Engineer: The target is a PqqD family protein from Lysobacter: MNADDSVRKADGVRWRPVPQAECLMVFSPHSGRIHWLALDTWLLFELCDGRNVDAVARGYAELAGDKLGGGDARARAERGLASLLGSRLIEAAPA

The starting nanobody, numbered sequentially like the target, is: QVQLQESGGGLVQAGGSLTLSCAVSGLTSRIGTMGWFRQAPGKEREFVAAIIWLVGLTYYTDSVKGRFTISRDNAKNTVFLQMNSLKPEDTAVYYCAAARRVIFGSELPVSEVDYWGQGTQVTVSS

In silico complex, binder last:
Amino acid sequence: MNADDSVRKADGVRWRPVPQAECLMVFSPHSGRIHWLALDTWLLFELCDGRNVDAVARGYAELAGDKLGGGDARARAERGLASLLGSRLIEAAPA
Amino acid sequence: QVQLQESGGGLVQAGGSLTLSCAVSGLTSRIGTMGWFRQAPGKEREFVAAIIWLVGLTYYTDSVKGRFTISRDNAKNTVFLQMNSLKPEDTAVYYCAAARRVIFGSELPVSEVDYWGQGTQVTVSS
């Protein structure tokens, strides 16, 4: 996954917030599974709207603030995006 | 460079309802958390409710749970506070607040607020 790749929610994925658990329940027709996204990964999922990976990472770092520092927040964003891609909850496309 | 403008305050009888609005303008793409605080005469400004802008999760102080609802209108960049079953103890100046960061799992601390509105008076008569 490259910094210039665009990312968006995968086709056919459906989701429902579960506020009492502070998570998002996501169903993927590609995996046939229900996935539970904690708040950090949920924020990343929301940011996947066709913007590139670098823009997602920057947006996430600003929302997380300096809790873990800018570099740590970017690394967390990249790991979270890789997890979403591996679970087929998002799609990536070359610029 | 975020501007917050409250409206909807006024005088209401105990047991009544009121809806506060907060219009948000400026660099709204950089807002992580919105909230409402209140300040009664002679008291410190206290947290009432918060909403995480991007995901819509909400948090409330105990004294308003079940009576107040914070919500947002994504299209209008507006945050609302629906106040039901109002009590004289709810009398205060209510402030809209915005924080750039997402505040996880808790009330929004005053120290995390980046932008404040001017406040709107709510008076609940017995």

Analyst: Every structure and change in binding described here is predicted, not measured.

Engineer: Explain what mutating the binder's glycine 32 to leucine and arginine 100 to lysine does to binding.

Analyst: It greatly impairs predicted binding, so the starting design remains the incumbent. Gly32 in CDR1 grazes target Leu63, and Arg100 in CDR3 grazes Glu62 and Leu63. The variant cannot be placed reliably on the target, and such faint contacts do not explain why.

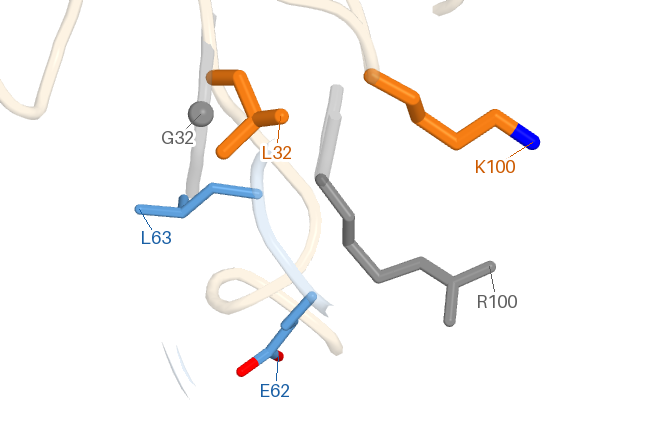
Glycine 32 to leucine and arginine 100 to lysine, with old side chains gray, new ones orange, and target Glu62 and Leu63 blue. In every panel, a dashed line is a polar contact in that particular model; the description keeps to bonds found in a majority of the models.

Engineer: How do isoleucine 31 to leucine and tryptophan 53 to threonine alter recognition of the target?

Analyst: Predicted recognition improves, and this variant becomes the incumbent. Position 31 in CDR1 gives up a light touch on target Leu63, while position 53 in CDR2 has no stable contact before or after. Binder Arg30 also loses its salt bridge to target Glu62, so the contacts leave the gain unexplained.

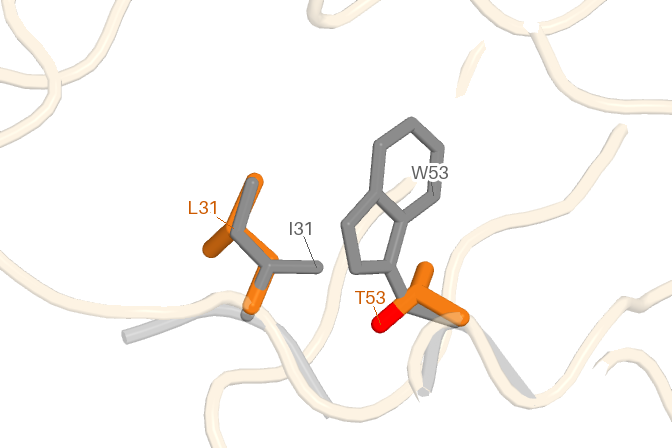
Isoleucine 31 to leucine and tryptophan 53 to threonine, with no target residue near enough to draw.

Engineer: Could leucine 54 to tryptophan and valine 55 to isoleucine give a tighter hold?

Analyst: No, the modelled hold is much looser, and the incumbent stays. In CDR2, Leu54 rests against the target's helical Leu43, Glu46 and Leu47; tryptophan trades Glu46 for Leu63. Val55 meets target Leu39 and Trp42, whereas isoleucine keeps only Trp42. The larger side chains may fit this surface poorly.

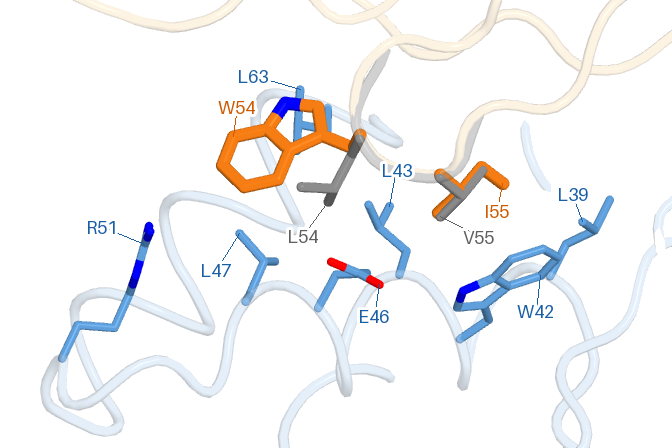
Leucine 54 to tryptophan and valine 55 to isoleucine, beside target Leu39, Trp42, Leu43, Glu46, Leu47 and Leu63.

Engineer: Do valine 55 to leucine and glutamate 112 to tryptophan leave affinity intact?

Analyst: No, predicted affinity drops, so neither is kept. Position 55 retains target Trp42 but shifts from Leu39 to Leu43 and Glu46. In CDR3, position 112 loses a glancing contact with target Lys67, and elsewhere binder Leu57 comes off target Glu22.

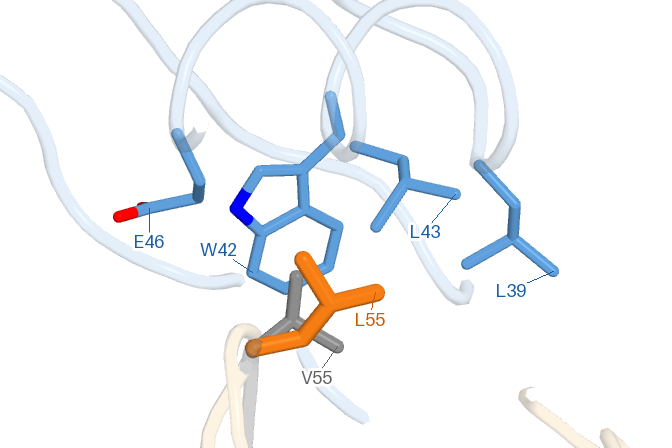
Valine 55 to leucine, with target Leu39, Trp42, Leu43 and Glu46.

Engineer: Is arginine 30 to proline with arginine 101 to glutamine an upgrade?

Analyst: No, more of a predicted sidegrade, and the incumbent stands. Proline gives up a faint contact with target Leu63. In CDR3, Arg101 lies against target Leu63 and Gly65, and glutamine against Leu63 and Lys67. Neither arginine seems essential in this setting.

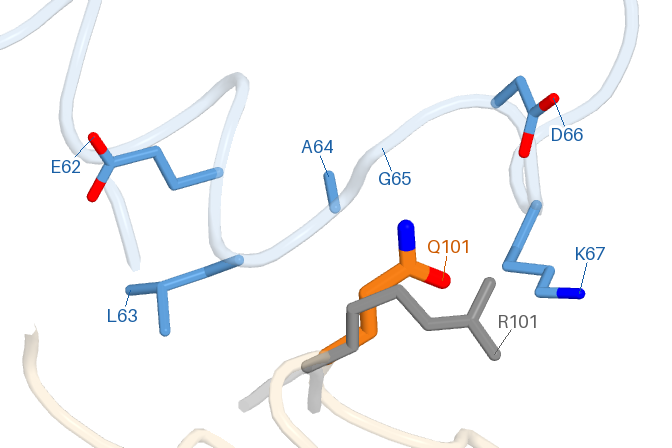
Arginine 101 to glutamine, alongside the target stretch from Glu62 to Lys67.

Engineer: What do arginine 101 to serine and phenylalanine 104 to glutamate do to binding?

Analyst: They severely impair computed binding and are discarded. The incumbent's Arg101 meets target Leu63 and Gly65, and its Phe104, also in CDR3, covers target Leu39. The variant has no dependable pose. One possibility is that glutamate sacrifices hydrophobic contact while bringing negative charge near target Asp40.

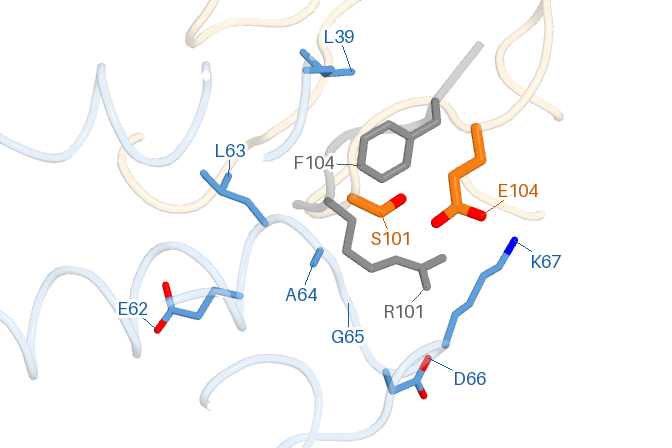
Arginine 101 to serine and phenylalanine 104 to glutamate, overlaid on the earlier pose, with target Leu39 and Glu62 through Lys67.

Engineer: How does recognition respond to valine 55 to phenylalanine and arginine 101 to glutamate?

Analyst: It worsens sharply in the prediction, so the incumbent remains. Val55 normally sits on target Leu39 and Trp42, and Arg101 on Leu63 and Gly65, but the variant's placement is uncertain. A bulky ring or the charge reversal could be responsible.

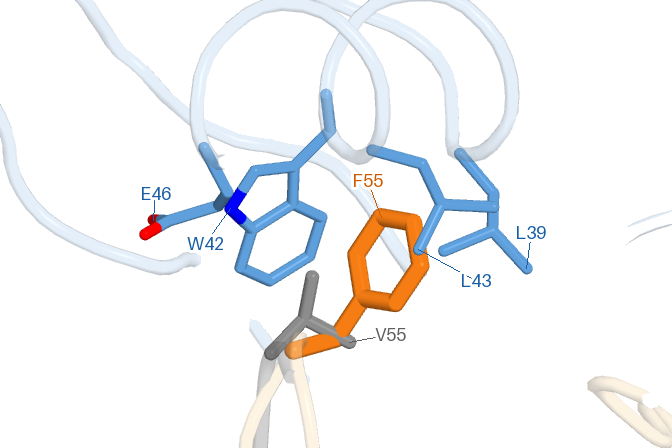
Valine 55 to phenylalanine, overlaid on the earlier pose, with target Leu39, Trp42, Leu43 and Glu46.

Engineer: Could arginine 100 to leucine and glutamate 112 to leucine tighten the hold?

Analyst: No, a looser hold is expected, and both are dropped. Position 100 still skims target Glu62 and Leu63, and position 112 still skims Lys67. Binder Val55 even gains target Leu43, so the contacts do not account for the decline.

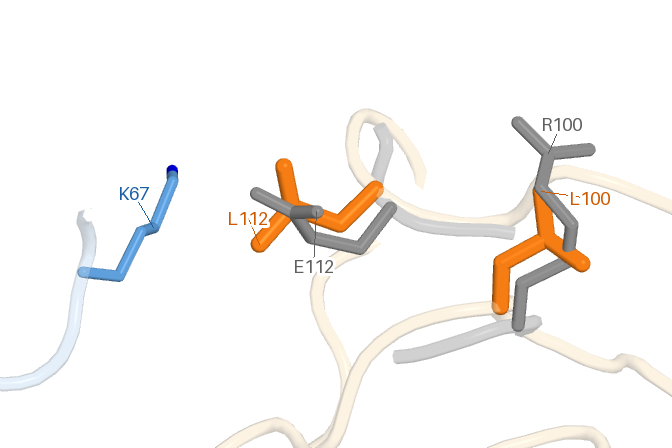
Arginine 100 to leucine and glutamate 112 to leucine, with target Lys67.

Engineer: Do leucine 57 to tyrosine and phenylalanine 104 to methionine leave affinity intact?

Analyst: No, computed affinity falls steeply, and the incumbent stays. Its Leu57, in CDR2, nestles against target Pro19, Glu22 and Trp42, while Phe104 meets Leu39. No trustworthy complex emerges for the variant. Tyrosine may fit leucine's place badly, though methionine could also contribute.

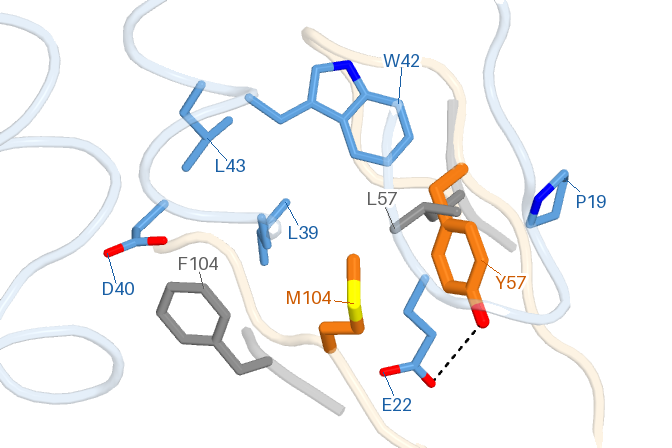
Leucine 57 to tyrosine and phenylalanine 104 to methionine, with target Pro19, Glu22, Leu39, Asp40 and Trp42.

Engineer: Is leucine 54 to tryptophan with leucine 57 to phenylalanine an upgrade?

Analyst: No, a large predicted downgrade, and it is set aside. Between them, these leucines cover target Pro19, Glu22, Trp42, Leu43, Glu46 and Leu47. With two aromatic replacements, the binder finds no convincing position, suggesting that shape matters here as well as hydrophobicity.

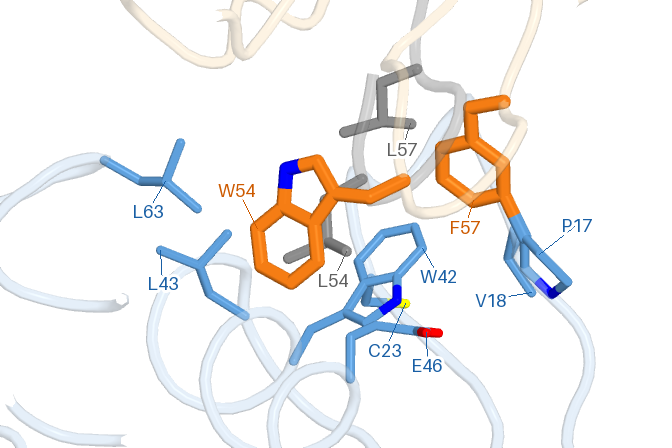
Leucine 54 to tryptophan and leucine 57 to phenylalanine, with target residues including Trp42, Leu43, Glu46 and Leu63.

Engineer: Explain what tyrosine 59 to lysine and phenylalanine 104 to tyrosine do to binding.

Analyst: They enhance predicted binding, and both join the incumbent. Tyr104 keeps the packing against target Leu39 and adds a hydrogen bond to Asp40, which phenylalanine's ring cannot offer. In CDR2, Tyr59 had packed against and hydrogen-bonded to target Glu22; lysine has no lasting contact. Binder Val55 trades target Leu39 for Glu46, and binder Leu57 loses Trp42. The new bond plausibly outweighs the losses, but neither mutation is tested alone.

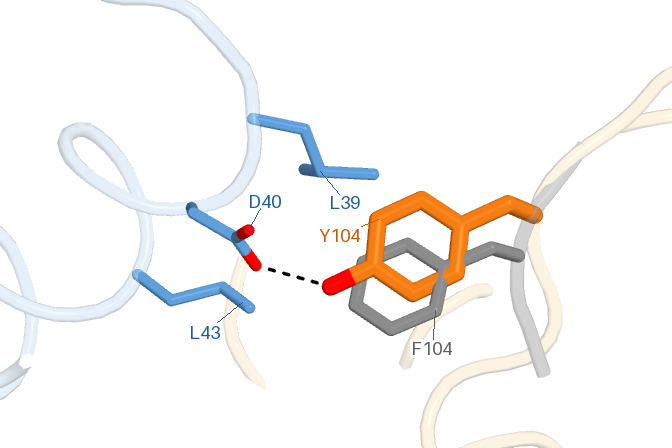
Phenylalanine 104 to tyrosine, with target Leu39, Asp40 and Leu43.

Engineer: How do serine 29 to histidine and leucine 54 to valine alter recognition?

Analyst: Modelled recognition becomes far worse, so neither carries forward. Position 29 in CDR1 loses a slight touch on target Glu62. Valine at 54 keeps target Leu43 and Glu46 but exchanges Leu47 for Leu63, perhaps because a shorter side chain sits differently on the helix.

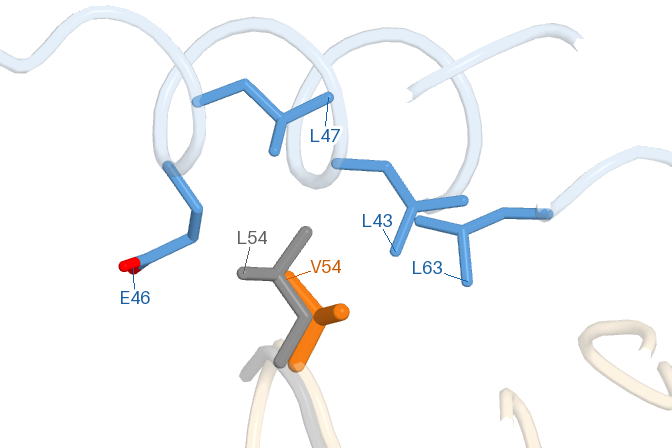
Leucine 54 to valine, with target Leu43, Glu46, Leu47 and Leu63.

Engineer: Could leucine 54 to isoleucine and tyrosine 104 to phenylalanine give a tighter hold?

Analyst: No, the predicted hold is far looser, and the incumbent stands. Isoleucine, which branches closer to the backbone, loses target Leu43 and picks up Leu63. Phenylalanine keeps target Leu39 but forfeits the Asp40 hydrogen bond, and binder Arg101 leaves target Leu63. Either mutation could be costly.

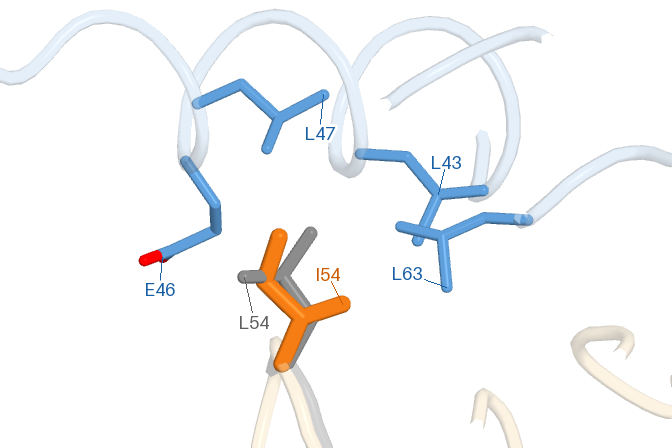
Leucine 54 to isoleucine, with target Leu43, Glu46, Leu47 and Leu63.

Engineer: Is affinity intact after leucine 54 to arginine and arginine 101 to valine?

Analyst: No, it is predicted to drop, and both are discarded. Arg54 gives up target Leu43 and Leu47, gains Leu63, and lies near target Arg51, where like charges may repel. Val101 only brushes target Glu62, Leu63 and Gly65. Binder Val55 and Leu57 lose target Glu46 and Pro19, respectively. A salt bridge from binder Lys59 to target Glu22 and packing of binder Glu112 against Lys67 apparently cannot compensate.

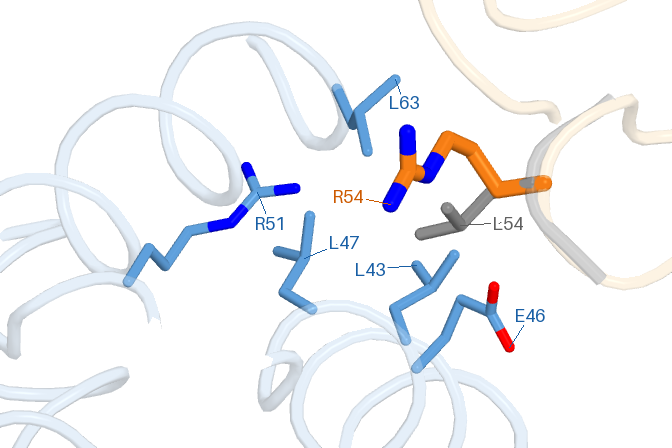
Leucine 54 to arginine, with target Leu43, Glu46, Leu47, Arg51 and Leu63.

Engineer: Is glycine 32 to asparagine with glycine 105 to glutamate an upgrade?

Analyst: No, it is a computed sidegrade, leaving the incumbent unchanged. Asn32 sits more fully against target Leu63, while position 105 in CDR3 loses a marginal contact with Glu22. Binder Leu57 trades target Pro19 for Leu39 and Trp42, binder Lys59 pairs with Glu22, and binder Arg101 leaves Leu63. Gains and losses may cancel.

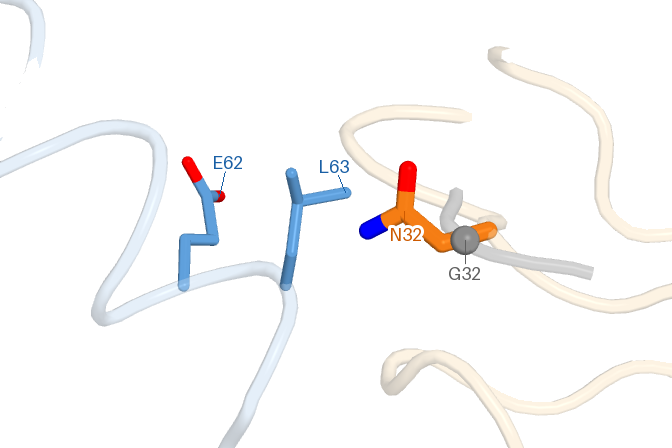
Glycine 32 to asparagine, with target Glu62 and Leu63.

Engineer: What do leucine 57 to glutamate and valine 102 to methionine do to binding?

Analyst: They greatly impair modelled binding and are not kept. Leu57 lies against target Pro19 and Glu22, while Val102 in CDR3 meets target Leu43 and forms a backbone-to-backbone hydrogen bond with Leu63. The variant has no reliable placement. Glutamate might repel Glu22, or the longer methionine might disturb that backbone pairing.

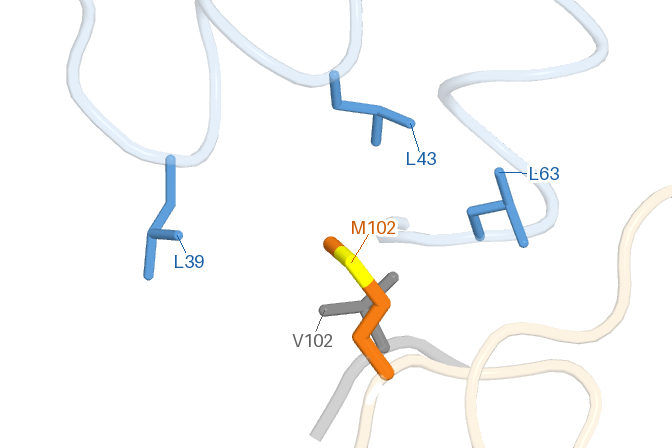
Valine 102 to methionine, with target Leu39, Leu43 and Leu63.

Engineer: How do tyrosine 104 to arginine and proline 109 to lysine alter recognition?

Analyst: Predicted recognition improves, making this the incumbent. Arg104 replaces tyrosine's contact with target Leu39 and hydrogen bond to Asp40 with a salt bridge to Asp40, despite the target's positive Lys67 nearby. Binder Lys59 also pairs with target Glu22, while binder Leu57 and Arg101 lose Pro19 and Leu63, respectively. Charge pairing is a plausible cause. Position 109 in CDR3 has no stable contact either way, though replacing proline could affect the loop.

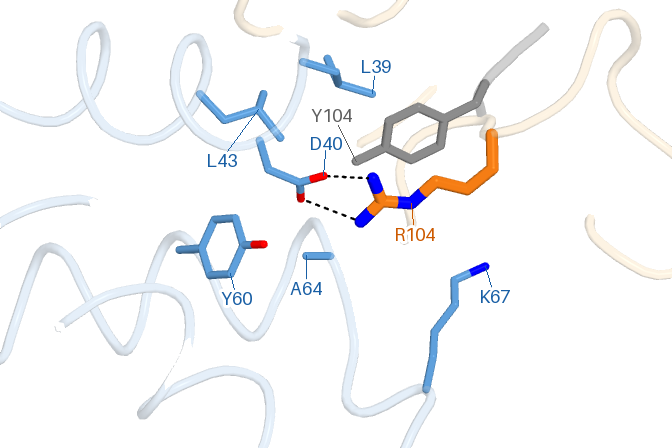
Tyrosine 104 to arginine, with target residues including Leu39, Asp40 and Lys67.

Engineer: Could leucine 54 to isoleucine and lysine 109 to proline tighten the hold?

Analyst: No, the computed hold is much looser, and the incumbent stays. Isoleucine again loses target Leu43, and position 109 remains out of steady contact. Binder Arg30, Ile52 and Val55 lose target Leu63, Leu39 and Leu43, respectively, although binder Leu57 gains Pro19 and Arg104 gains Leu39. Both Ile54 variants fare badly, which casts suspicion on isoleucine without isolating it.

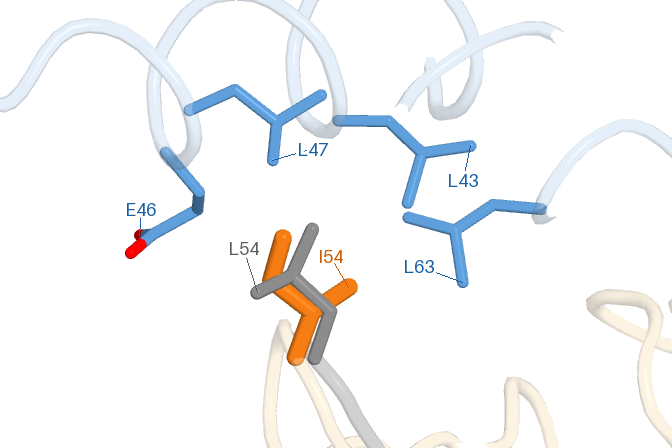
Leucine 54 to isoleucine, beside target Leu43, Glu46, Leu47 and Leu63.

Engineer: Do lysine 59 to tyrosine and arginine 104 to phenylalanine leave affinity intact?

Analyst: No, predicted affinity drops greatly, so the incumbent remains. Tyr59 offers target Glu22 a hydrogen bond in place of a salt bridge, and Phe104 rests on target Leu39 instead of pairing with Asp40. Binder Leu57 gains target Pro19, while binder Ile52 loses Leu39. This suggests that at least one of the two salt bridges matters.

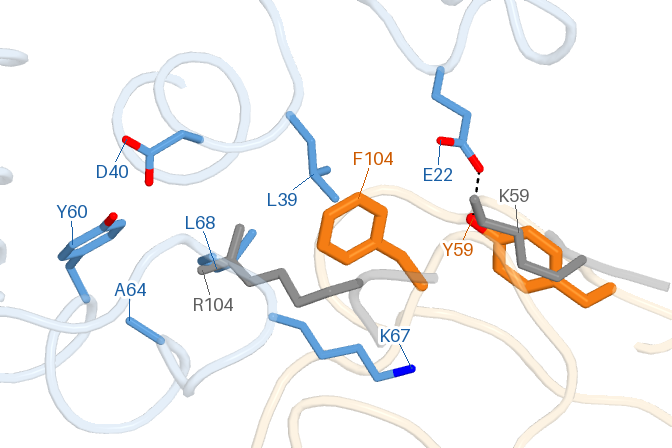
Arginine 104 to phenylalanine and lysine 59 to tyrosine, with target residues including Glu22, Leu39, Asp40 and Lys67.

Engineer: Which design comes out best overall?

Analyst: The best is the incumbent: QVQLQESGGGLVQAGGSLTLSCAVSGLTSRLGTMGWFRQAPGKEREFVAAIITLVGLTKYTDSVKGRFTISRDNAKNTVFLQMNSLKPEDTAVYYCAAARRVIRGSELKVSEVDYWGQGTQVTVSS

It carries isoleucine 31 to leucine, tryptophan 53 to threonine, tyrosine 59 to lysine, phenylalanine 104 to arginine and proline 109 to lysine. Its predicted binding is far better than the starting design's, and its interface is modelled with confidence.

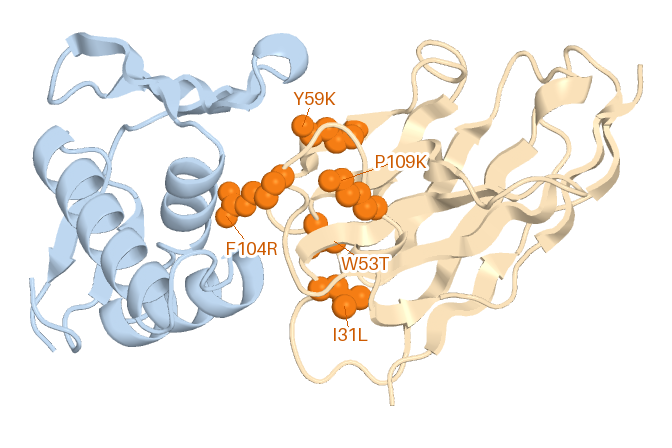
The whole final complex, with the target pale blue, the binder pale orange and side chains that differ from the start as orange spheres.

Engineer: What does this target want from a binder?

Analyst: The predictions favor a compact aliphatic core with positive charges placed at target Glu22 and Asp40. In the core, binder Leu54 fits against target Leu43, Glu46, Leu47 and Leu63, with Val55 on target Trp42 and Leu43, Ile52 on Leu39, and Leu57 on Glu22. Binder Val102 meets target Leu43 and Leu63 and bonds to the latter's backbone.

For the charges, they favor lysine at 59 and arginine at 104, with tyrosine at 104 as another way to reach target Asp40. Binder Arg101 hydrogen-bonds to the backbone of target Ala61 and Glu62, though glutamine appears tolerated there in an earlier design.

They disfavor aromatic rings at 54, 55 and 57, and glutamate at 57, 101 or 104. Every variant replacing Leu54, Val55 or Leu57 fares worse, even with conservative swaps at 54 and 55. Because the mutations all come in pairs, these preferences for individual positions remain inferences.